# Nanobody substitutions against a Holliday junction resolvase

Target, Holliday junction resolvase: MPIKTYHKGARAERELIHFLNARGFSCVRSASSGGYMYPVDVVAMKKDVILTFEIKSWAKKPKLDKSKMARFKEWSANAGAFPFLAWYNENRWRFLTLKQAEENQYEDENWMSLDNLISVFGV

Starting nanobody (numbered sequentially, like the target): EVQLVESGGGLVEAGGSLRLSCVASGLTSNRYMMAWFRQVPGQEREFVSHILWFDGSTYYADSVKGRFTISRDNAKNAMYLQMNELKPDDTAVYYCAAATKPYRPSKLLERADFWGQGTQVTVSS

Modelled complex:
């Protein structure tokens, strides 16, 4: 029995990690399915820059709920990381900063491409 | 040439407030961050707060959380530090710094590309 939703999500996460690795980031992914202990899906590090990602591979534009946002924010702040909501849909990645999400700035023009993310945050 | 100029320092009684300013010239992109550090003579510079220019994200040292607020004015290319509930332990020379990458706070001292000359803040008991 195919579980297309699970395969799509895991594949998308692996593909993001491969893209970041190819651009010189070292990445760590959460091994668990979530919970408050692991509020971050991927941590990417390059030199002295740390990025954190919450990943959604949904067809509809995602929004972070308040409790998830709070845990993600706290974890990222403790690490000195820059947090992003990462949306994979229609074979492309889009990124919103956590601050933009907190300010409810989910309009299409606010989302960065992967190339834009690397241009701003790459080292 | 990039230049950072601090202002707003002075003498204030404990419990009082001050607002520091840092005006930057020559920074032309939104990839950088700006930060405040402080230094007591004979000690290393201590991180106080930073702001990422891209989206305005802020971070504070534990010792100043809830008392200090960092902000920016993109039109003036200026950063501010509102300091409330000042304590004698806040007495220091305050430095503005800028980095061209979003370095984590623990590395910003080593990686900052530009520094101002500092402004003295003295908090009397």
């Amino acid at each position: 029995m195919p579980i297309k939703t699970y395969h799509k999500g895991a594949r998308a996460e692996r593909e993001l990690i491969h893209f970041l690795n190819a651009r010189g980031f070292s990445c760590v992914r959460s091994a668990s399915s979530g919970g408050y202990m692991y509020p971050v899906d991927v941590v990417a590090m390059k030199k002295d820059v740390i990025l954190t990602f919450e990943i959604k591979s949904w067809a509809k534009k995602p929004k972070l709920d308040k409790s998830k946002m709070a845990r993600f924010k706290e974890w990222s702040a403790n690490a000195g990381a820059f947090p992003f909501l990462a949306w994979y849909n229609e074979n492309r990645w889009r990124f919103l900063t956590l601050k933009q999400a907190e300010e409810n700035q989910y309009e299409d023009e606010n989302w960065m491409s992967l190339d834009n993310l690397i241009s701003v945050f790459g080292v | 040439e990039v230049q950072l100029v601090e202002s707003g320092g002075g003498l204030v009684e404990a419990g009082g407030s001050l607002r520091l300013s840092c005006v930057a010239s020559g920074l032309t992109s939104n990839r950088y961050m700006m930060a405040w550090f402080r230094q007591v003579p004979g000690q290393e510079r201590e991180f106080v707060s930073h702001i990422l220019w891209f989206d305005g994200s802020t971070y504070y040292a534990d010792s100043v959380k809830g008392r200090f607020t960092i902000s920016r004015d993109n039109a003036k290319n200026a950063m501010y530090l509102q300091m409330n509930e000042l304590k004698p332990d806040d007495t220091a020379v305050y430095y503005c710094a800028a980095a061209t990458k979003p370095y984590r706070p623990s590395k910003l001292l080593e990686r900052a590309d530009f520094w101002g000359q500092g402004t003295q803040v003295t908090v009397s008991s």

All structures, and all gains, losses and ties in binding, are computed rather than measured.

## Trial 1

Q: Is binding preserved when the starting nanobody, the first template, receives R104T?

A: No, predicted binding is reduced. Neither version has a reliable pose, so contacts cannot explain the cost of this shorter, uncharged CDR3 residue. R104 stays.

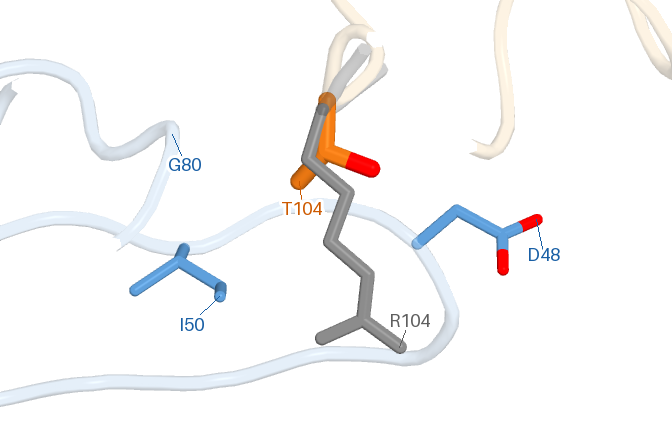
R104T near target D48, I50 and G80, with the old side chain gray, the new one orange and target residues blue. Dashes in these pictures mark polar contacts in a single prediction; only those that persist from model to model count as bonds in the text.

## Trial 2

Q: Is P102A a gain-of-affinity substitution?

A: Yes, predicted affinity improves. A credible pose emerges, with A102 in CDR3 packing against target F82 and F121 and forming a backbone-to-backbone hydrogen bond with target V120. Alanine has the backbone NH that proline lacks and allows more conformations, either of which could enable this pairing. The variant becomes the template.

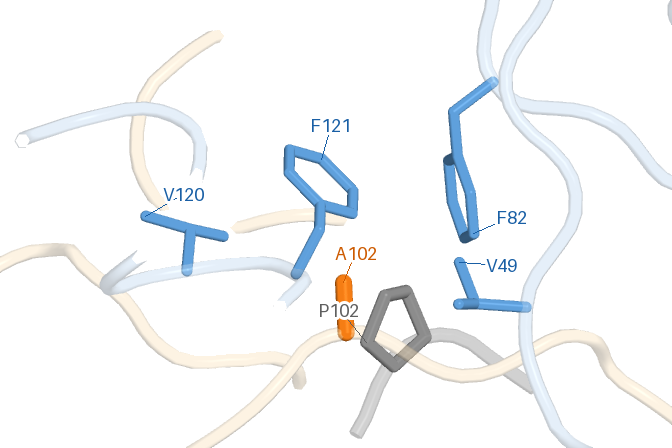
P102A with target V49, F82, V120 and F121.

## Trial 3

Q: Imagine a binder differing from the template only by R104K. How would its affinity compare?

A: It is predicted to be lower. R104 lies against target D48, V49 and I50, with a backbone hydrogen bond to D48, whereas the lysine variant has no dependable pose. Positive charge alone seems insufficient, and arginine's length or flat guanidinium group may matter. R104 stays.

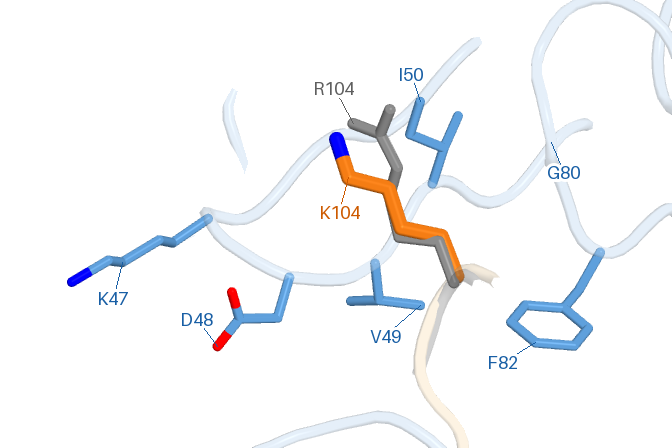
R104K with target K47, D48, V49 and I50.

## Trial 4

Q: Is the K101L variant a weaker or stronger partner?

A: Weaker, the prediction suggests. K101 in CDR3 hydrogen-bonds to the backbone of target S119 and G122, near the end of the chain. Leucine's side chain cannot donate such bonds, which may explain why the pose becomes uncertain. K101 stays.

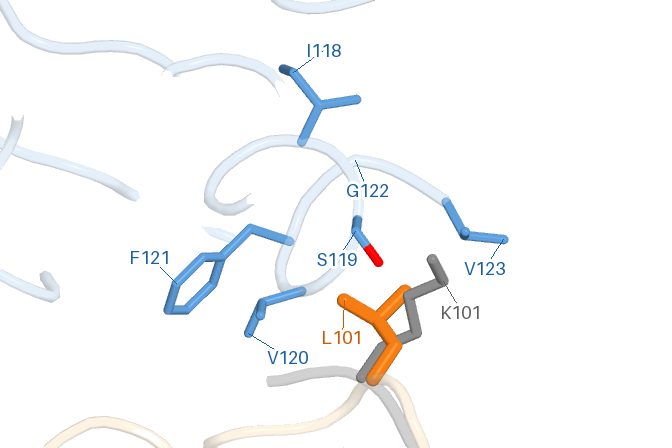
K101L with target S119, F121 and G122.

## Trial 5

Q: Is binding preserved with H50F, F54Q, G56E and R104G together?

A: No, predicted binding falls sharply, and no reliable pose remains. In the template's CDR2, F54 covers target T97, M112, V120 and F121, while H50 grazes target F82 and G56 grazes target K99. Making position 54 polar and removing the R104 side chain are plausible causes, but neither is isolated. None of the substitutions is kept.

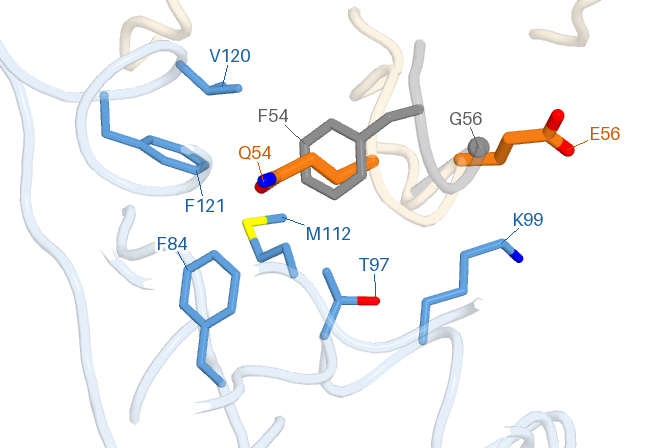
F54Q and G56E laid onto the template's pose, near target T97, K99, M112, V120 and F121.

## Trial 6

Q: Is S57T a gain-of-affinity substitution?

A: No, it reduces predicted affinity. S57 in CDR2 rests against target K99, and the threonine variant cannot be placed with confidence. The added methyl may crowd this spot or disturb the loop. S57 stays.

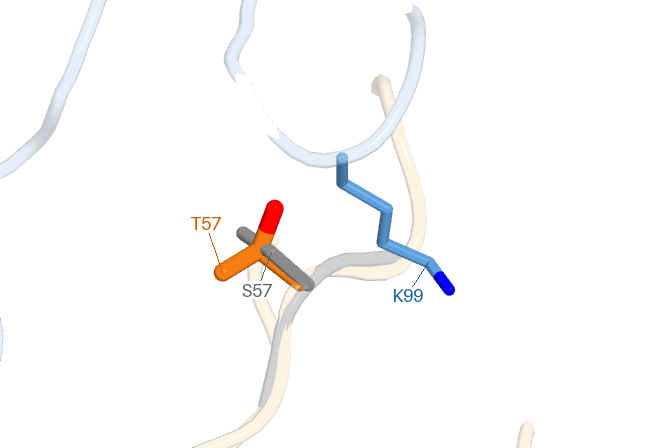
S57T with target K99.

## Trial 7

Q: How would affinity compare if the only change were Y103V?

A: It is predicted to be roughly unchanged. Both residues pack against target D48, so the CDR3 ring seems dispensable. Elsewhere, binder L52 gains contact with target F121, while binder K101 loses its hydrogen bond to target G122. The template keeps Y103.

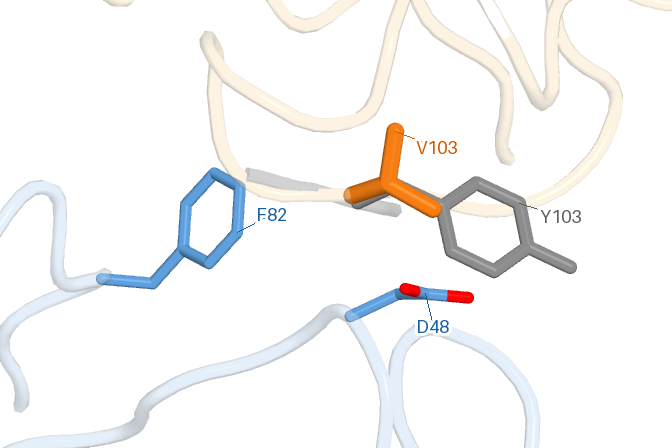
Y103V with target D48 and F82.

## Trial 8

Q: Is the F54L variant a weaker or stronger partner?

A: Stronger, by prediction. Phenylalanine contacts target T97, M112, V120 and F121, while leucine packs only against M112. Binder P105 gains contact with target G80, and binder K101 loses its bond to target G122. The smaller hydrophobic residue may let the loops settle better, though the contacts alone do not explain the gain. L54 enters the template.

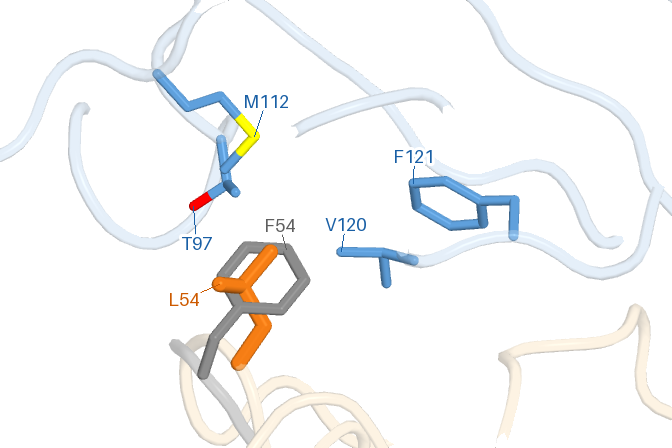
F54L with target T97, M112, V120 and F121.

## Trial 9

Q: Is binding preserved with D55S, A102D, Y103F and P105R together?

A: No, predicted binding is greatly reduced, and the pose becomes unreliable. In the template, D55 hydrogen-bonds to target T97 and lies against K99. Binder A102 sits against target F82 and F121, Y103 against target D48 and G122, and P105 against target G80. An aspartate beside those phenylalanines could be costly, but the effects cannot be separated. The template stands.

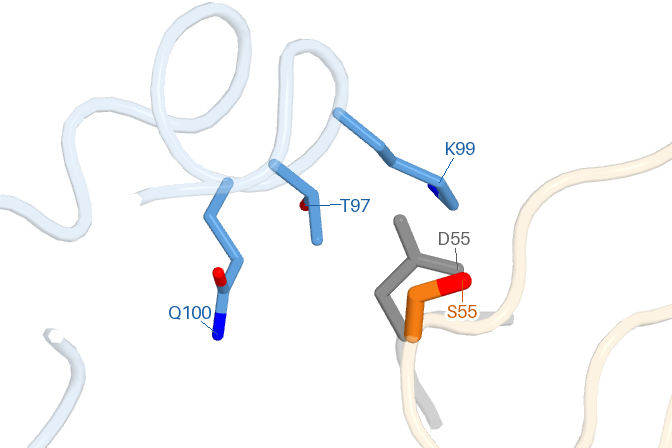
D55S laid onto the template's pose, near target T97, K99 and Q100.

## Trial 10

Q: Is Y103I a gain-of-affinity substitution?

A: No, predicted affinity drops. Y103 packs against target D48 and G122, whereas isoleucine only brushes D48 and F82, and binder P105 loses contact with target G80. Since valine is tolerated in the earlier template, neither branching nor losing the ring is a sufficient explanation. Y103 stays.

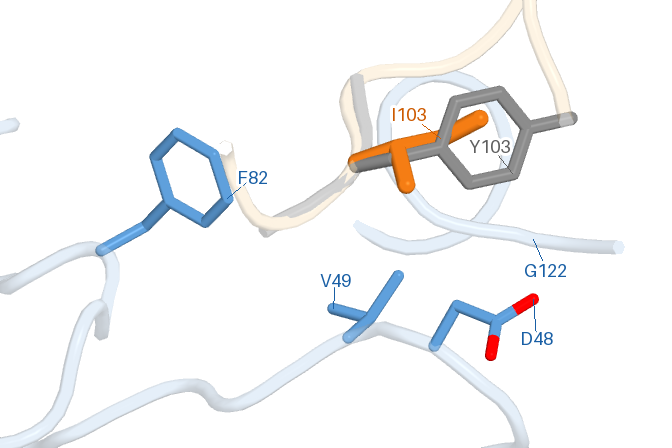
Y103I with target D48, F82 and G122.

## Trial 11

Q: Imagine the template with only M33Q added. How would its affinity compare?

A: It is predicted to be higher. M33 in CDR1 packs against target F82, which glutamine only skims. However, binder H50 now packs against F82, binder W53 against target V120, and binder L54 against target F84. The benefit may be indirect, with CDR2 moving closer once methionine is gone. Q33 is carried forward.

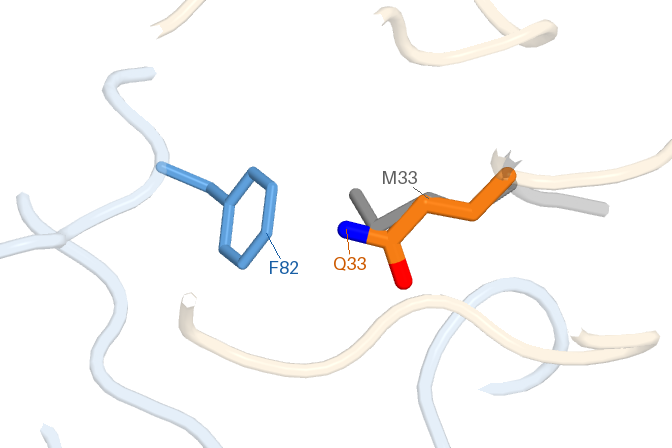
M33Q with target F82.

## Trial 12

Q: Is the D113E variant a weaker or stronger partner?

A: Neither, according to the prediction. Both acids at this CDR3 position lack lasting contact with the target, consistent with the extra length making little difference. D113 stays.

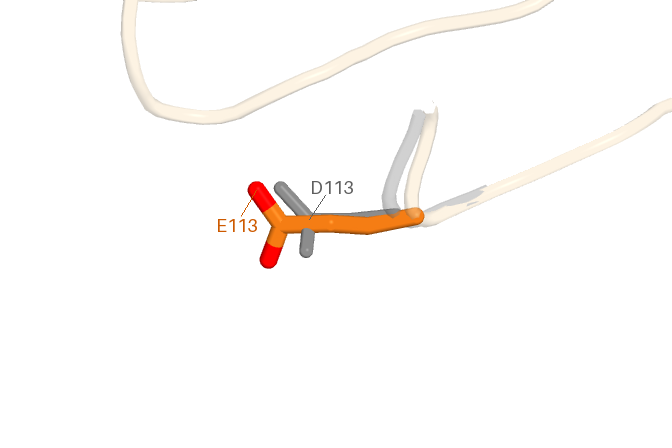
D113E, with no target residue close enough to draw.

## Trial 13

Q: Is binding preserved in the L54H variant?

A: No, predicted binding is much weaker, with no trustworthy pose. L54 occupies a largely nonpolar patch formed by target F84, T97, M112 and V120. Histidine's polar ring probably suits it poorly. L54 stays.

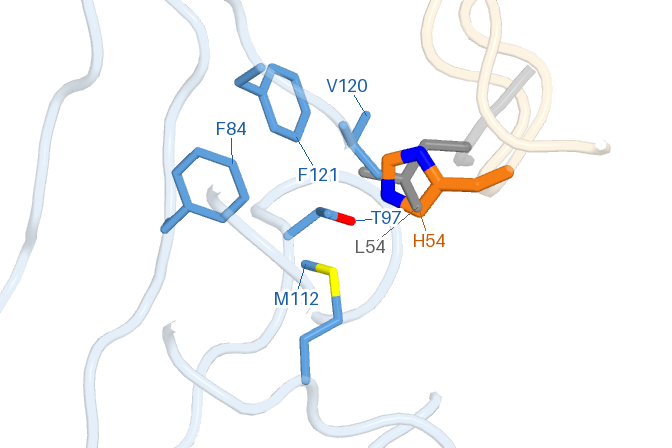
L54H with target F84, T97, M112 and V120.

## Trial 14

Q: Do S29D, Y32H, T100R and K107R together give a gain of affinity?

A: Yes, predicted affinity improves. Positions 29 and 32 in CDR1 and 100 in CDR3 make no sustained target contact before or after. In CDR3, R107 retains lysine's packing against target K47 and D48 and adds a salt bridge to D48, despite the like charge of K47 nearby.

Binder R31 gains hydrogen bonds to target S119 and the N116 backbone, and packs against V120. Meanwhile, binder W53 leaves target V120, and binder L54 leaves target F84 and T97. The new polar contacts may outweigh these losses, but no single substitution can be credited. All four enter the template.

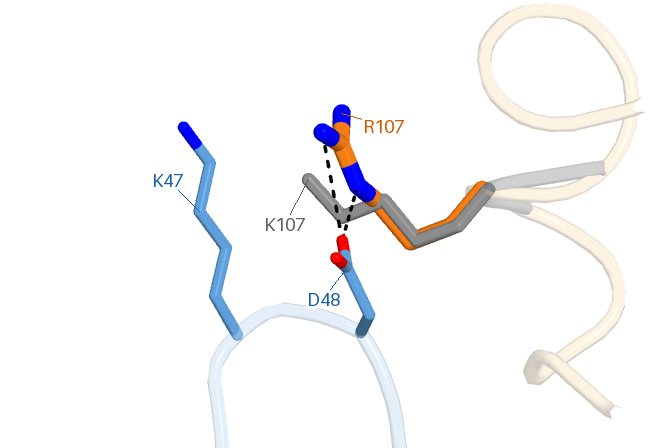
K107R with target K47 and D48.

## Trial 15

Q: How would affinity compare if the only change were L54I?

A: It is predicted to be lower. Leucine contacts target M112 and V120, while isoleucine contacts V120 and F121. Binder R31 loses its bond to target N116, and binder Y59 loses its hold on target A77. These isomers are similarly hydrophobic, so shape probably makes the difference. L54 stays.

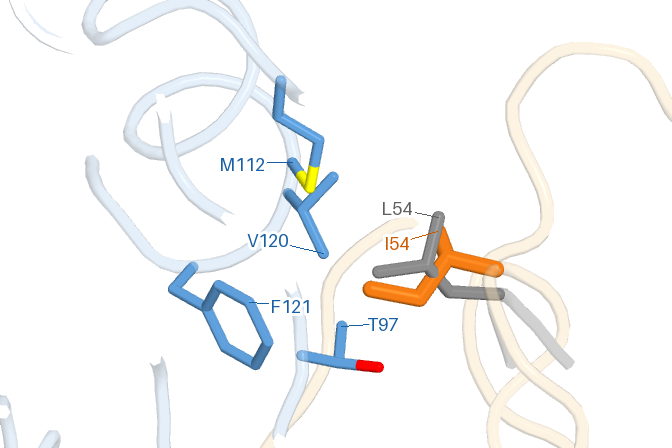
L54I with target M112, V120 and F121.

## Trial 16

Q: Is the R107Y variant a weaker or stronger partner?

A: Weaker, in the model. Tyrosine still packs against target K47 and D48 but cannot form the salt bridge, a likely cost. Binder L54 regains target T97, but binder H50 loses its packing on target F82, and binder R31 and Y59 lose their bonds to target N116 and A77, respectively. R107 stays.

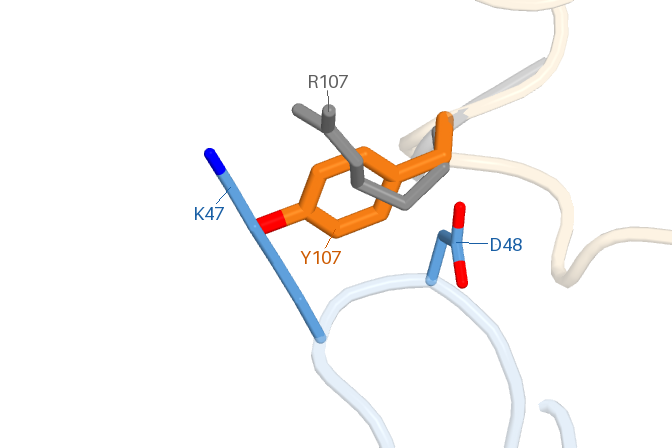
R107Y with target K47 and D48.

## Trial 17

Q: Is binding preserved in the Y59S variant?

A: Yes, predicted binding is essentially preserved. Y59 in CDR2 hydrogen-bonds to the backbone of target A77 and packs against A77 and G80, while serine makes no persistent contact. These interactions apparently contribute little overall. The template keeps Y59.

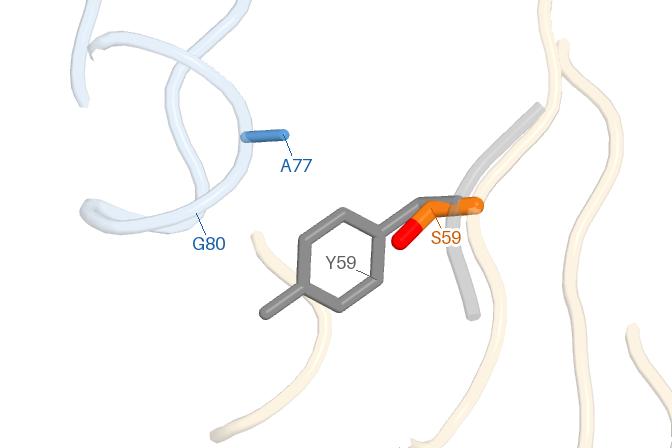
Y59S with target A77 and G80.

## The final design and the target's preferences

The best design is the template from trial 14, carrying S29D, Y32H, M33Q, F54L, T100R, P102A and K107R. It has a confidently modelled interface and is predicted to bind far better than the starting nanobody.

Final sequence: EVQLVESGGGLVEAGGSLRLSCVASGLTDNRHQMAWFRQVPGQEREFVSHILWLDGSTYYADSVKGRFTISRDNAKNAMYLQMNELKPDDTAVYYCAAARKAYRPSRLLERADFWGQGTQVTVSS

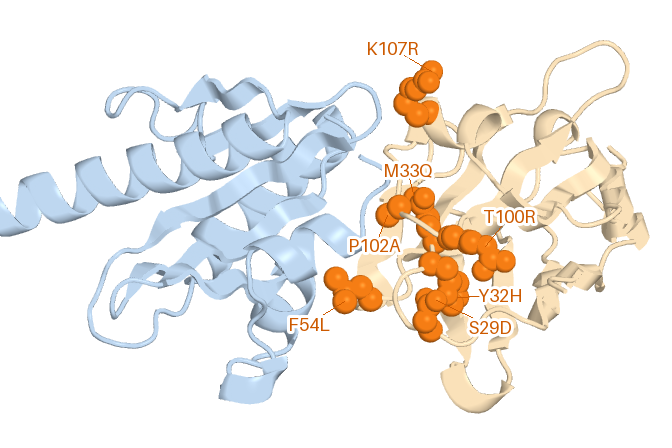
The final complex, with the target pale blue, the binder pale orange and side chains that differ from the start shown as orange spheres.

The predictions favor a CDR3 that pairs with the target's backbone. Small, nonpolar A102 bonds to target V120 and G122, K101 donates a hydrogen bond to target S119, and R104 bonds to target K47 and D48. Binder R107 and R111 supply positive charge for salt bridges with target D48.

In CDR2, the predictions favor leucine at 54 against target M112 and V120, and small serine at 57 beside target K99. Binder H50 and L52 cover target F82, and binder D55 bonds to target T97. In CDR1, R31 reaches target N116 and S119, and glutamine is preferred to methionine at 33.

Binder positions 59 and 113 appear more forgiving, and 103 tolerates valine but fares worse with isoleucine. The predictions argue against proline at 102, leucine at 101, lysine or threonine at 104, tyrosine at 107, threonine at 57, and isoleucine or especially histidine at 54.